# Stepwise mutation of a minibinder against an anti-sigma factor antagonist

The target is an anti-sigma factor antagonist from Geodermatophilaceae.

Target sequence: MVRVVTDLLLAEPGLRRLRLDARGVGYLNSAGISVLVQLEKLGRPRGVDLVLVDPPPAVTRPLQASGLWPRFAVEEAPGS

Starting minibinder: DEYIIFLFLFAVPNISPKKAEKLMKALKKLAAKLKAKAEAEDDDKDAPKPIDAEPTGNPFVIVVADPKKDTDKSQKKADKYRKAFAKLIKKLQ

In silico complex, binder last:
């Protein structure tokens, strides 16, 4: 769990989204899936959505194969 | 009134513990430099400023920027930060 994100969630009542850019991820193993799930679970009780920005196939395919894809929102990066 | 946290996730495979330590120090230094630069250019109140970089679920690293409104300007600045961190990671792997 990323401690800085937890501190920000507690400090910022107007926060509604965690915008995650995973374009720096060339592969996603179980450790990486765990990171995404931890972030989604961290925001859920506070009404904060985890949103994946233009996730590459290296991210989307493992999430789809593991059945976790529907847990995540997706947005396009600006300028697409 | 919607505020967001900008996060960047990077995969850093096949990196030795010694190189990983050097990389994490360099990422934290870059985050501090970009934060100081953004604060000095405080004409742009909505620009996100990098806060920290942490290892998470080795071999992954998250870089975190402070909460800002989701505007085209804030997203463009965030993309510049992502490219800067990506370049450093590629250099130090």
């Amino acid at each position: 769990m990323v401690r800085v994100v937890t501190d920000l969630l507690l400090a910022e009542p107007g926060l509604r989204r965690l915008r995650l850019d995973a374009r720096g991820v060339g592969y996603l193993n179980s450790a990486g899936i765990s990171v995404l799930v931890q972030l989604e679970k961290l925001g859920r009780p506070r009404g904060v959505d985890l949103v994946l920005v233009d996730p590459p196939p290296a991210v989307t395919r493992p999430l789809q194969a593991s059945g976790l894809w529907p847990r995540f929102a997706v947005e396009e990066a600006p300028g697409s | 009134d919607e505020y967001i946290i900008f996060l960047f996730l990077f995969a850093v495979p096949n990196i030795s513990p010694k190189k990983a330590e050097k990389l994490m120090k360099a990422l934290k230094k870059l985050a501090a430099k970009l934060k100081a630069k953004a604060e000095a250019e405080d004409d742009d109140k909505d620009a996100p400023k990098p806060i920290d970089a942490e290892p998470t679920g080795n071999p992954f690293v998250i870089v975190v920027a402070d909460p800002k409104k989701d505007t085209d300007k804030s997203q463009k600045k965030a993309d510049k930060y992502r490219k800067a961190f990506a370049k450093l990671i590629k250099k130090l792997q």

Every structure and binding outcome described here comes from computation, not from experimental measurement.

Step 1. E2N is predicted to weaken binding greatly. In the binder's opening loop, E2 rests against target R16 and forms a salt bridge with target R17. Asparagine has no charge to offer these arginines, which may be why the variant yields no reliable bound structure. The starting design remains the parent sequence.

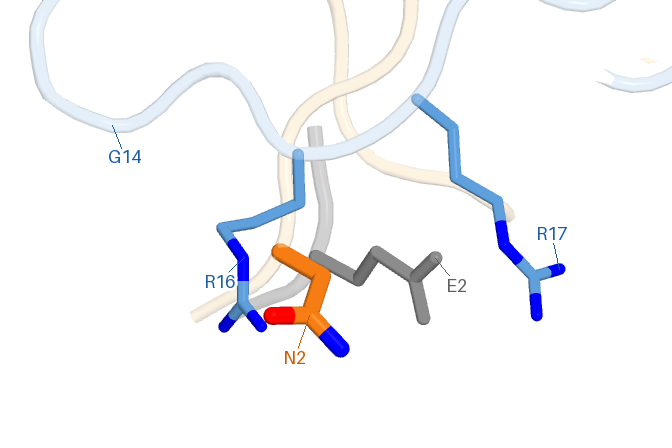
E2N beside target G14, R16 and R17, with the old side chain in gray, the new one in orange and target residues in blue. Dashes in these pictures mark polar contacts in a single prediction; the description keeps to bonds found in a majority of the models.

Step 2. I5P scores far below the parent sequence. I5, in the binder's first strand, touches target L8, L15 and L18 and makes backbone hydrogen bonds with target R17 and R19. Proline lacks a backbone NH and fits strands poorly, so it probably disrupts both pairing and packing. No convincing complex is predicted, and I5 stays.

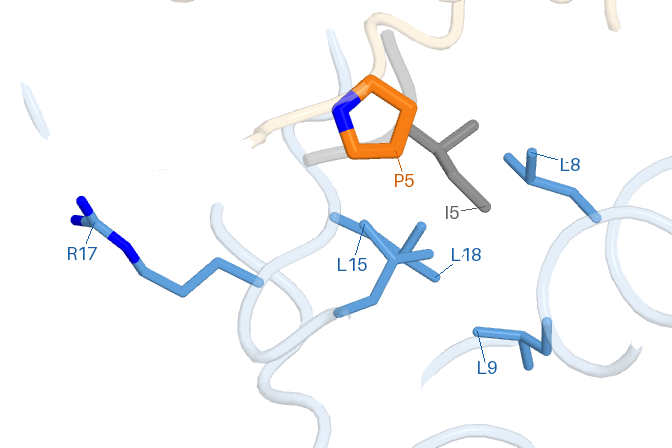
I5P among target L8, L9, L15, R17 and L18.

Step 3. L7F is predicted to be strongly deleterious. L7 continues the first strand, pairing its backbone with target R19 and D21 while its side chain meets target L20 and L39. With phenylalanine the binder cannot be placed with confidence, perhaps because a rigid ring is too bulky for the space beside these leucines. The mutation is dropped.

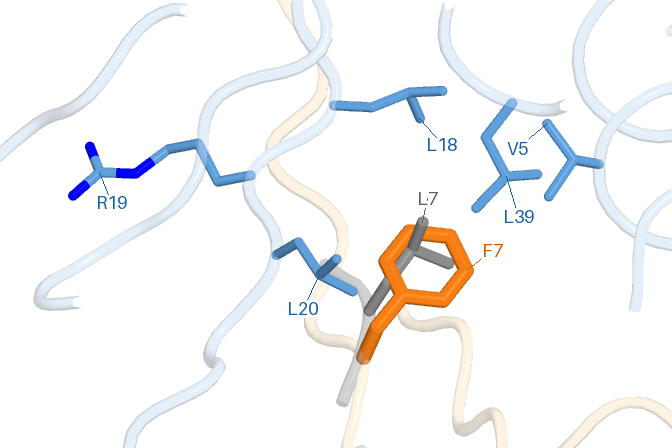
L7F with target V5, L18, R19, L20 and L39.

Step 4. L7I+A53V is predicted to improve binding. I7 keeps the backbone bonds to target R19 and D21 and the contacts with target L20 and L39, while position 53, in the second strand, has no lasting target contact before or after. Elsewhere, binder Q75 now lies against target R19 and hydrogen-bonds to it. Both new residues are beta-branched and may favor the strand conformation, but neither is tested alone. The pair enters the parent sequence.

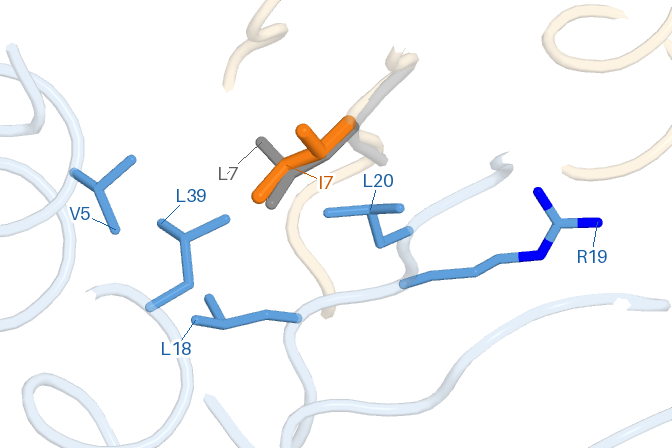
L7I with target V5, L18, R19, L20 and L39.

Step 5. F10L+R82E is expected to hurt binding badly. In the parent sequence, first-strand F10 covers target G24, and R82, in the second helix, lies against target D21 and R23, forming a salt bridge with the aspartate. The variant has no dependable bound model. Glutamate could repel target D21, and leucine could cover the glycine less well than a flat ring, but the effects cannot be separated. Neither mutation is kept.

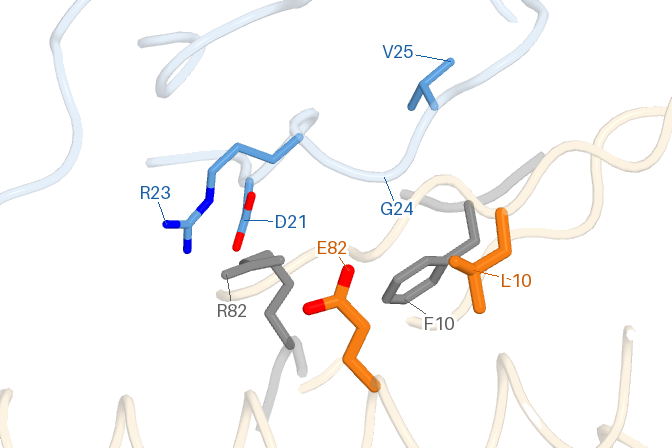
F10L+R82E near target D21, R23, G24 and V25.

Step 6. With P59L, the design scores far below the parent sequence. This loop proline only grazes target N29, and leucine makes similarly slight contact with target G32. Further away, binder L9 trades target V25 for A22, binder I4 loses target R17, and binder I51 loses target V4. The local contacts explain little, so the cost may lie in these wider changes. Proline is retained.

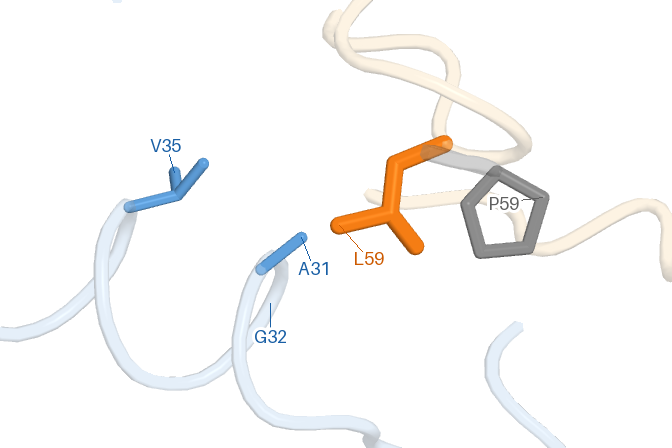
P59L near target A31, G32 and V35, with the old binder laid onto the new pose.

Step 7. I4V is predicted to strengthen binding. The smaller first-strand residue still lies against target R17 and R19. Binder Y3 gains a backbone hydrogen bond with target R17, and binder L9 and F60 reach target A22 and V25, respectively, although binder Q75 loses its hydrogen bond to target R19. Trimming the side chain while keeping its branching may let the strands pair more closely. V4 is carried forward in the binder.

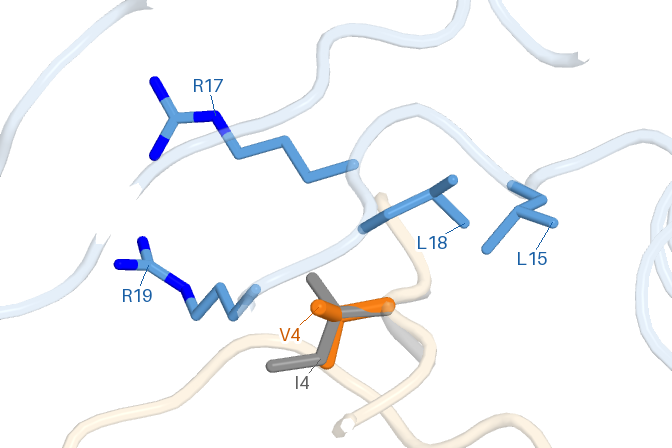
I4V beside target L15, R17, L18 and R19.

Step 8. V64I scores above the parent sequence. At this third-strand position, valine touches target V5, whereas isoleucine contacts target M1 and V4. Binder I51 gives up its own contact with target V4. The extra carbon plausibly makes a better fit to the target's hydrophobic N-terminal segment, and I64 joins the parent sequence.

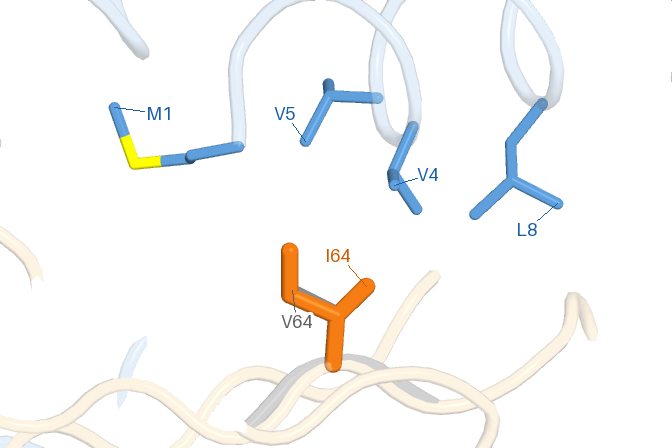
V64I with target M1, V4, V5 and L8.

Step 9. A65W is predicted to impair binding severely. A65, also in the third strand, just brushes target L8, and tryptophan finds no stable partner on the target. Binder T56 and F60 lose target V35 and A31, respectively, and the backbone hydrogen bond from binder N58 to target N29 disappears. The large ring may disturb the binder's sheet while adding nothing to the interface. Alanine stays.

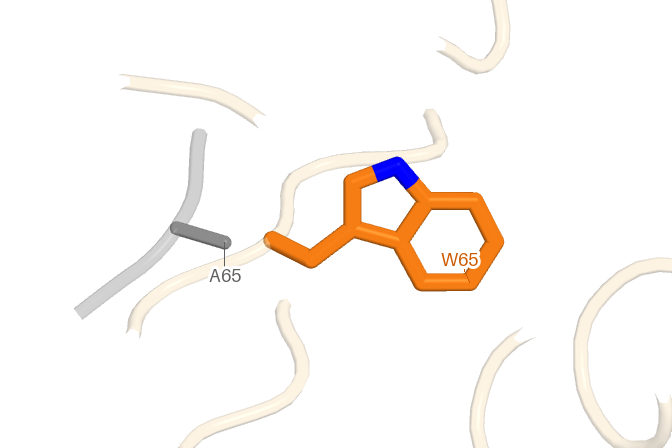
A65W, with no target residue close enough to be drawn.

Step 10. P59L, tried again now that the parent sequence includes I4V+V64I, is predicted to be neutral. Here proline sits against target Y27, and leucine only skims target Y27 and N29. Binder N58 loses its bond to target N29, and binder F60 loses target V25 and A31. The contacts do not explain why this costs so little, but the contrast with step 6 suggests that a mutation's effect depends on its background. The parent sequence is unchanged.

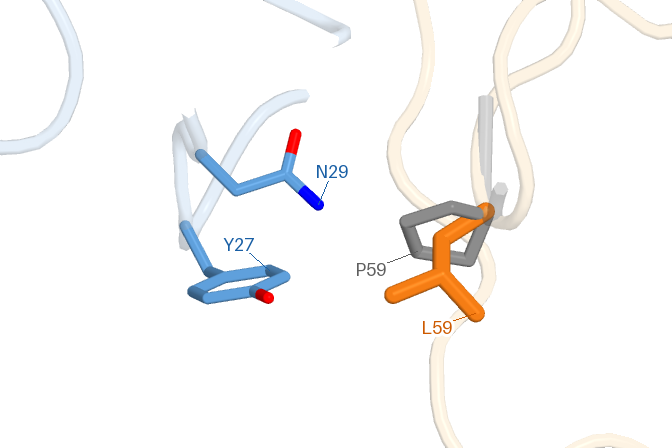
P59L beside target Y27 and N29.

Step 11. Y3K+E54Q scores about level with the parent sequence. In the first strand, K3 preserves tyrosine's contacts with target E12, G14 and L15 and its backbone bonds to target G14, R16 and R17, adding a salt bridge with target E12. In the second strand, Q54 touches target M1 and hydrogen-bonds to its backbone, just as glutamate does. Binder N58 loses its bond to target N29. Both replacements seem able to fill the old roles, though opposing effects could cancel. Neither is adopted.

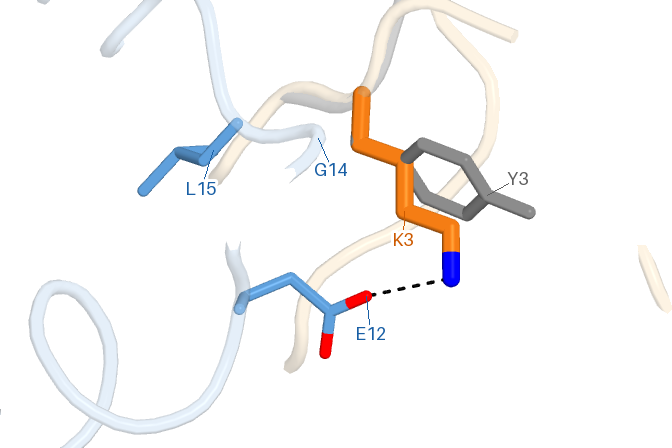
Y3K next to target E12, G14 and L15.

Step 12. L9N is predicted to weaken binding sharply. First-strand L9 pairs its backbone with target D21 and nestles against target A22 and V25. Asparagine still touches target V25, but pairs with target G24 instead and hydrogen-bonds to the backbone of target G26 and Y27. The binder shifts, rearranging contacts as far away as its N-terminus. The new polar bonds apparently cannot make up for the original fit, so leucine remains.

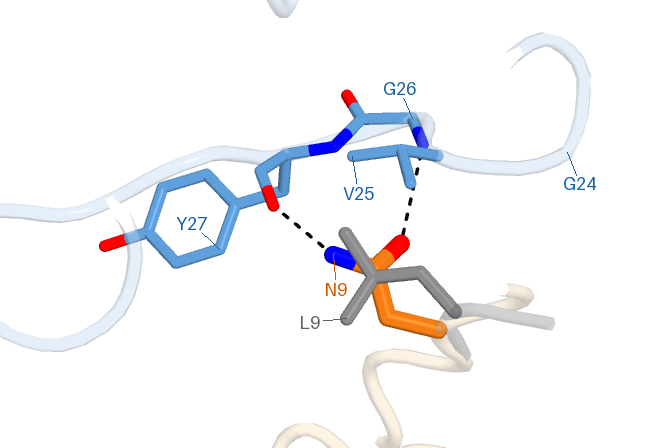
L9N near target G24, V25, G26 and Y27, with the old binder superimposed on the new pose.

Step 13. R82N is expected to hurt binding greatly. Asparagine can hydrogen-bond to target D21, but it gives up arginine's salt bridge and its packing against target D21 and R23. Binder F8 gains contact with target D21, while binder T56, N58 and I64 lose links to target V35, N29 and M1, respectively. A long, positive side chain seems worth having here despite the like charge of target R23, which is also consistent with step 5. R82 is kept.

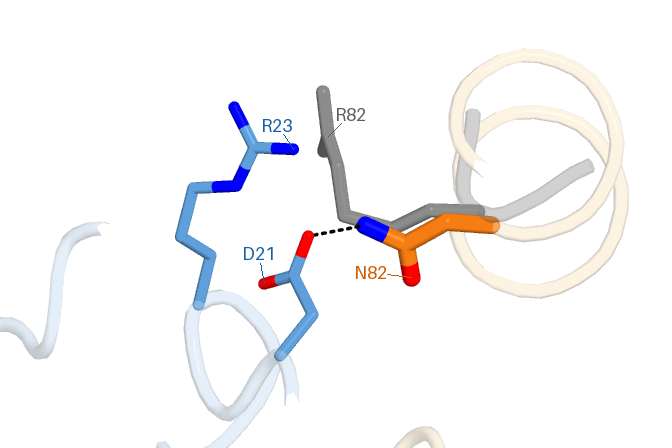
R82N with target D21 and R23.

Step 14. I51A scores below the parent sequence. From the second strand, I51 reaches L8 on a target helix, whereas alanine makes no persistent contact. Binder I64 also loses target M1, and binder N58 its bond to target N29. A methyl group is probably too short to maintain this hydrophobic patch, and the mutation is set aside.

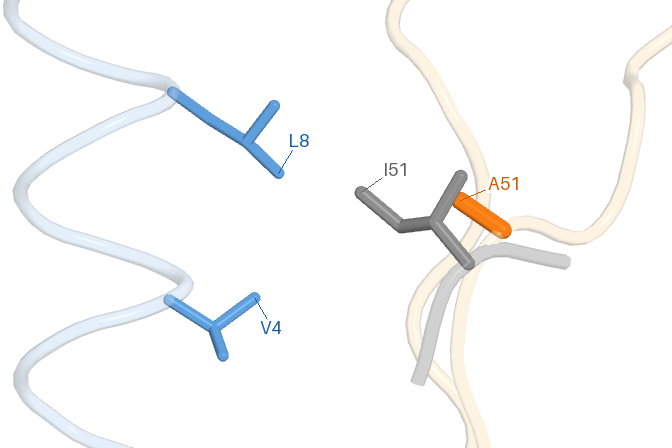
I51A near target V4 and L8.

Step 15. E54F is predicted to be deleterious. E54 lies against target M1 and hydrogen-bonds to its backbone, and phenylalanine does neither. Binder D52, N58 and F60 also lose links to target V4, N29 and V25, respectively. Since glutamine keeps the local interactions in step 11, hydrogen bonding may matter more here than charge. Glutamate stays.

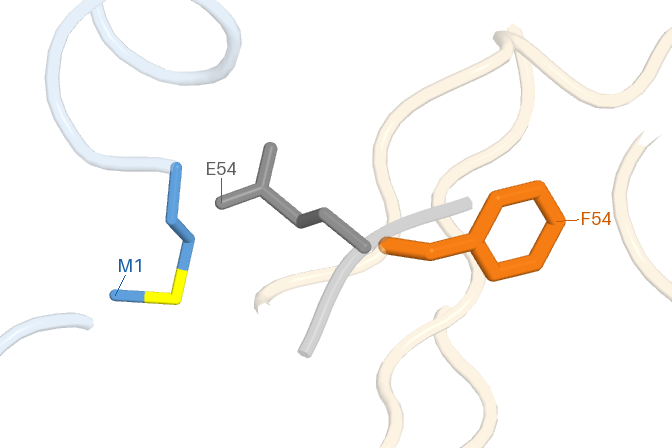
E54F beside target M1.

Step 16. For I5Y+D70Y, the design scores far below the parent sequence. Y5 still touches target L8, L15 and L18 and adds target E12, but loses its backbone bond to target R17. In a binder loop, Y70 contacts target R19 and P78 without aspartate's salt bridge to the arginine. Contacts also rearrange at binder E2 and Y3. Crowding of the paired strands, the lost charge or both could be responsible, and both mutations are discarded.

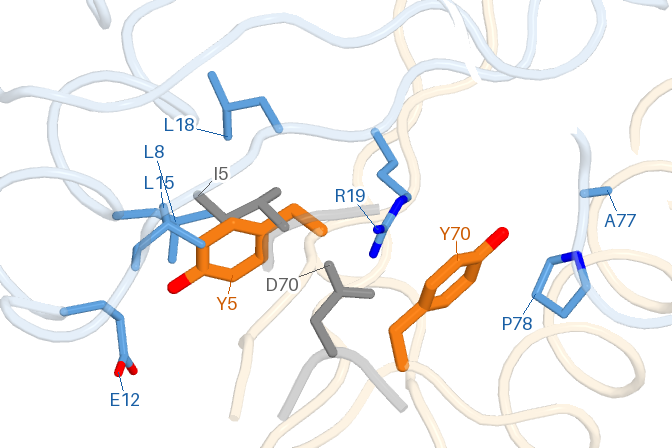
I5Y+D70Y with target L8, E12, L15, L18, R19 and P78.

Step 17. L9A is predicted to impair binding. Alanine preserves the backbone bond to target D21 and the contact with target A22, but no longer reaches target V25. Binder F60 and R82 lose their packing against target A31 and R23, respectively. Together with L9N, this suggests that the position needs hydrophobic bulk as well as backbone pairing. Leucine is retained.

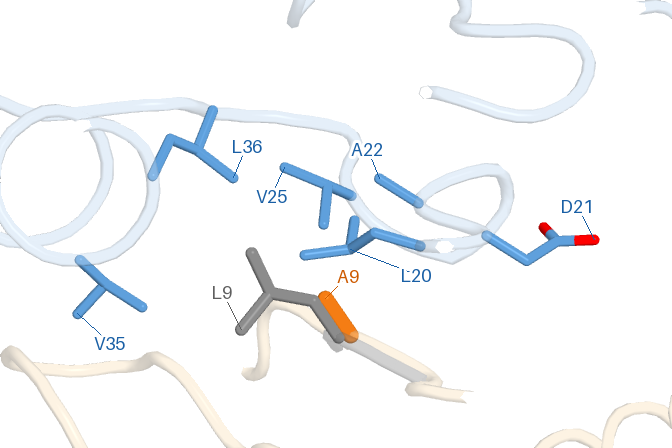
L9A among target L20, D21, A22, V25, V35 and L36.

Step 18. P67R is predicted to weaken binding substantially. P67, in the loop after the third strand, rests on target L8 and E12. Arginine replaces that packing with a salt bridge to target E12, and binder N58 loses its bond to target N29. The charge pair probably cannot repay the loss of proline's compact fit and rigidity, so the mutation is not kept.

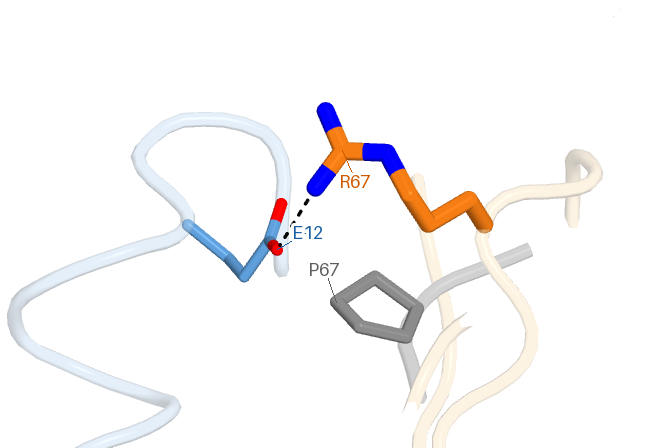
P67R beside target E12, with the old binder overlaid on the new pose.

The best design carries I4V+L7I+A53V+V64I. It is predicted to bind far better than the starting design, and its interface is modelled with confidence.

Final sequence: DEYVIFIFLFAVPNISPKKAEKLMKALKKLAAKLKAKAEAEDDDKDAPKPIDVEPTGNPFVIVIADPKKDTDKSQKKADKYRKAFAKLIKKLQ

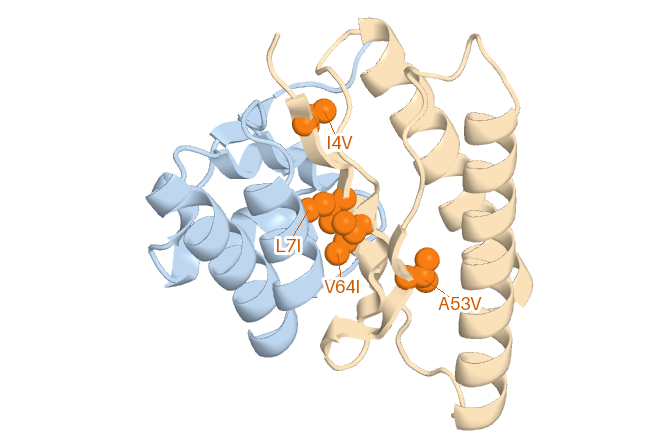
The whole final complex, with the target in pale blue, the binder in pale orange and side chains that differ from the start as orange spheres.

Against this target, the predictions favor a binder strand, spanning positions 3 to 11, that pairs with the target backbone from G14 to G24. Its preferred side chains include valine at 4 against target R17 and R19, isoleucine at 5 among target L8, L15 and L18, and leucine at 9 reaching target V25. Position 7 takes an aliphatic residue against target L20 and L39, with isoleucine favored in combination with valine at 53. Binder I51, I64 and P67 cover the hydrophobic patch formed by target M1, V4 and L8.

Around this core, the predictions favor arginine at binder position 82 opposite target D21, a hydrogen-bonding side chain at 54 for the backbone of target M1, and glutamate at 2 near target R16 and R17. Aspartate at 70 complements target R19, though its contribution is not isolated. They disfavor proline at binder position 5, aromatic rings at 7, 54 and 65, alanine at 9 or 51, and trading nonpolar packing for polar bonds at 9 or 67. The predicted gains all come from small aliphatic changes that leave the strand pairing intact.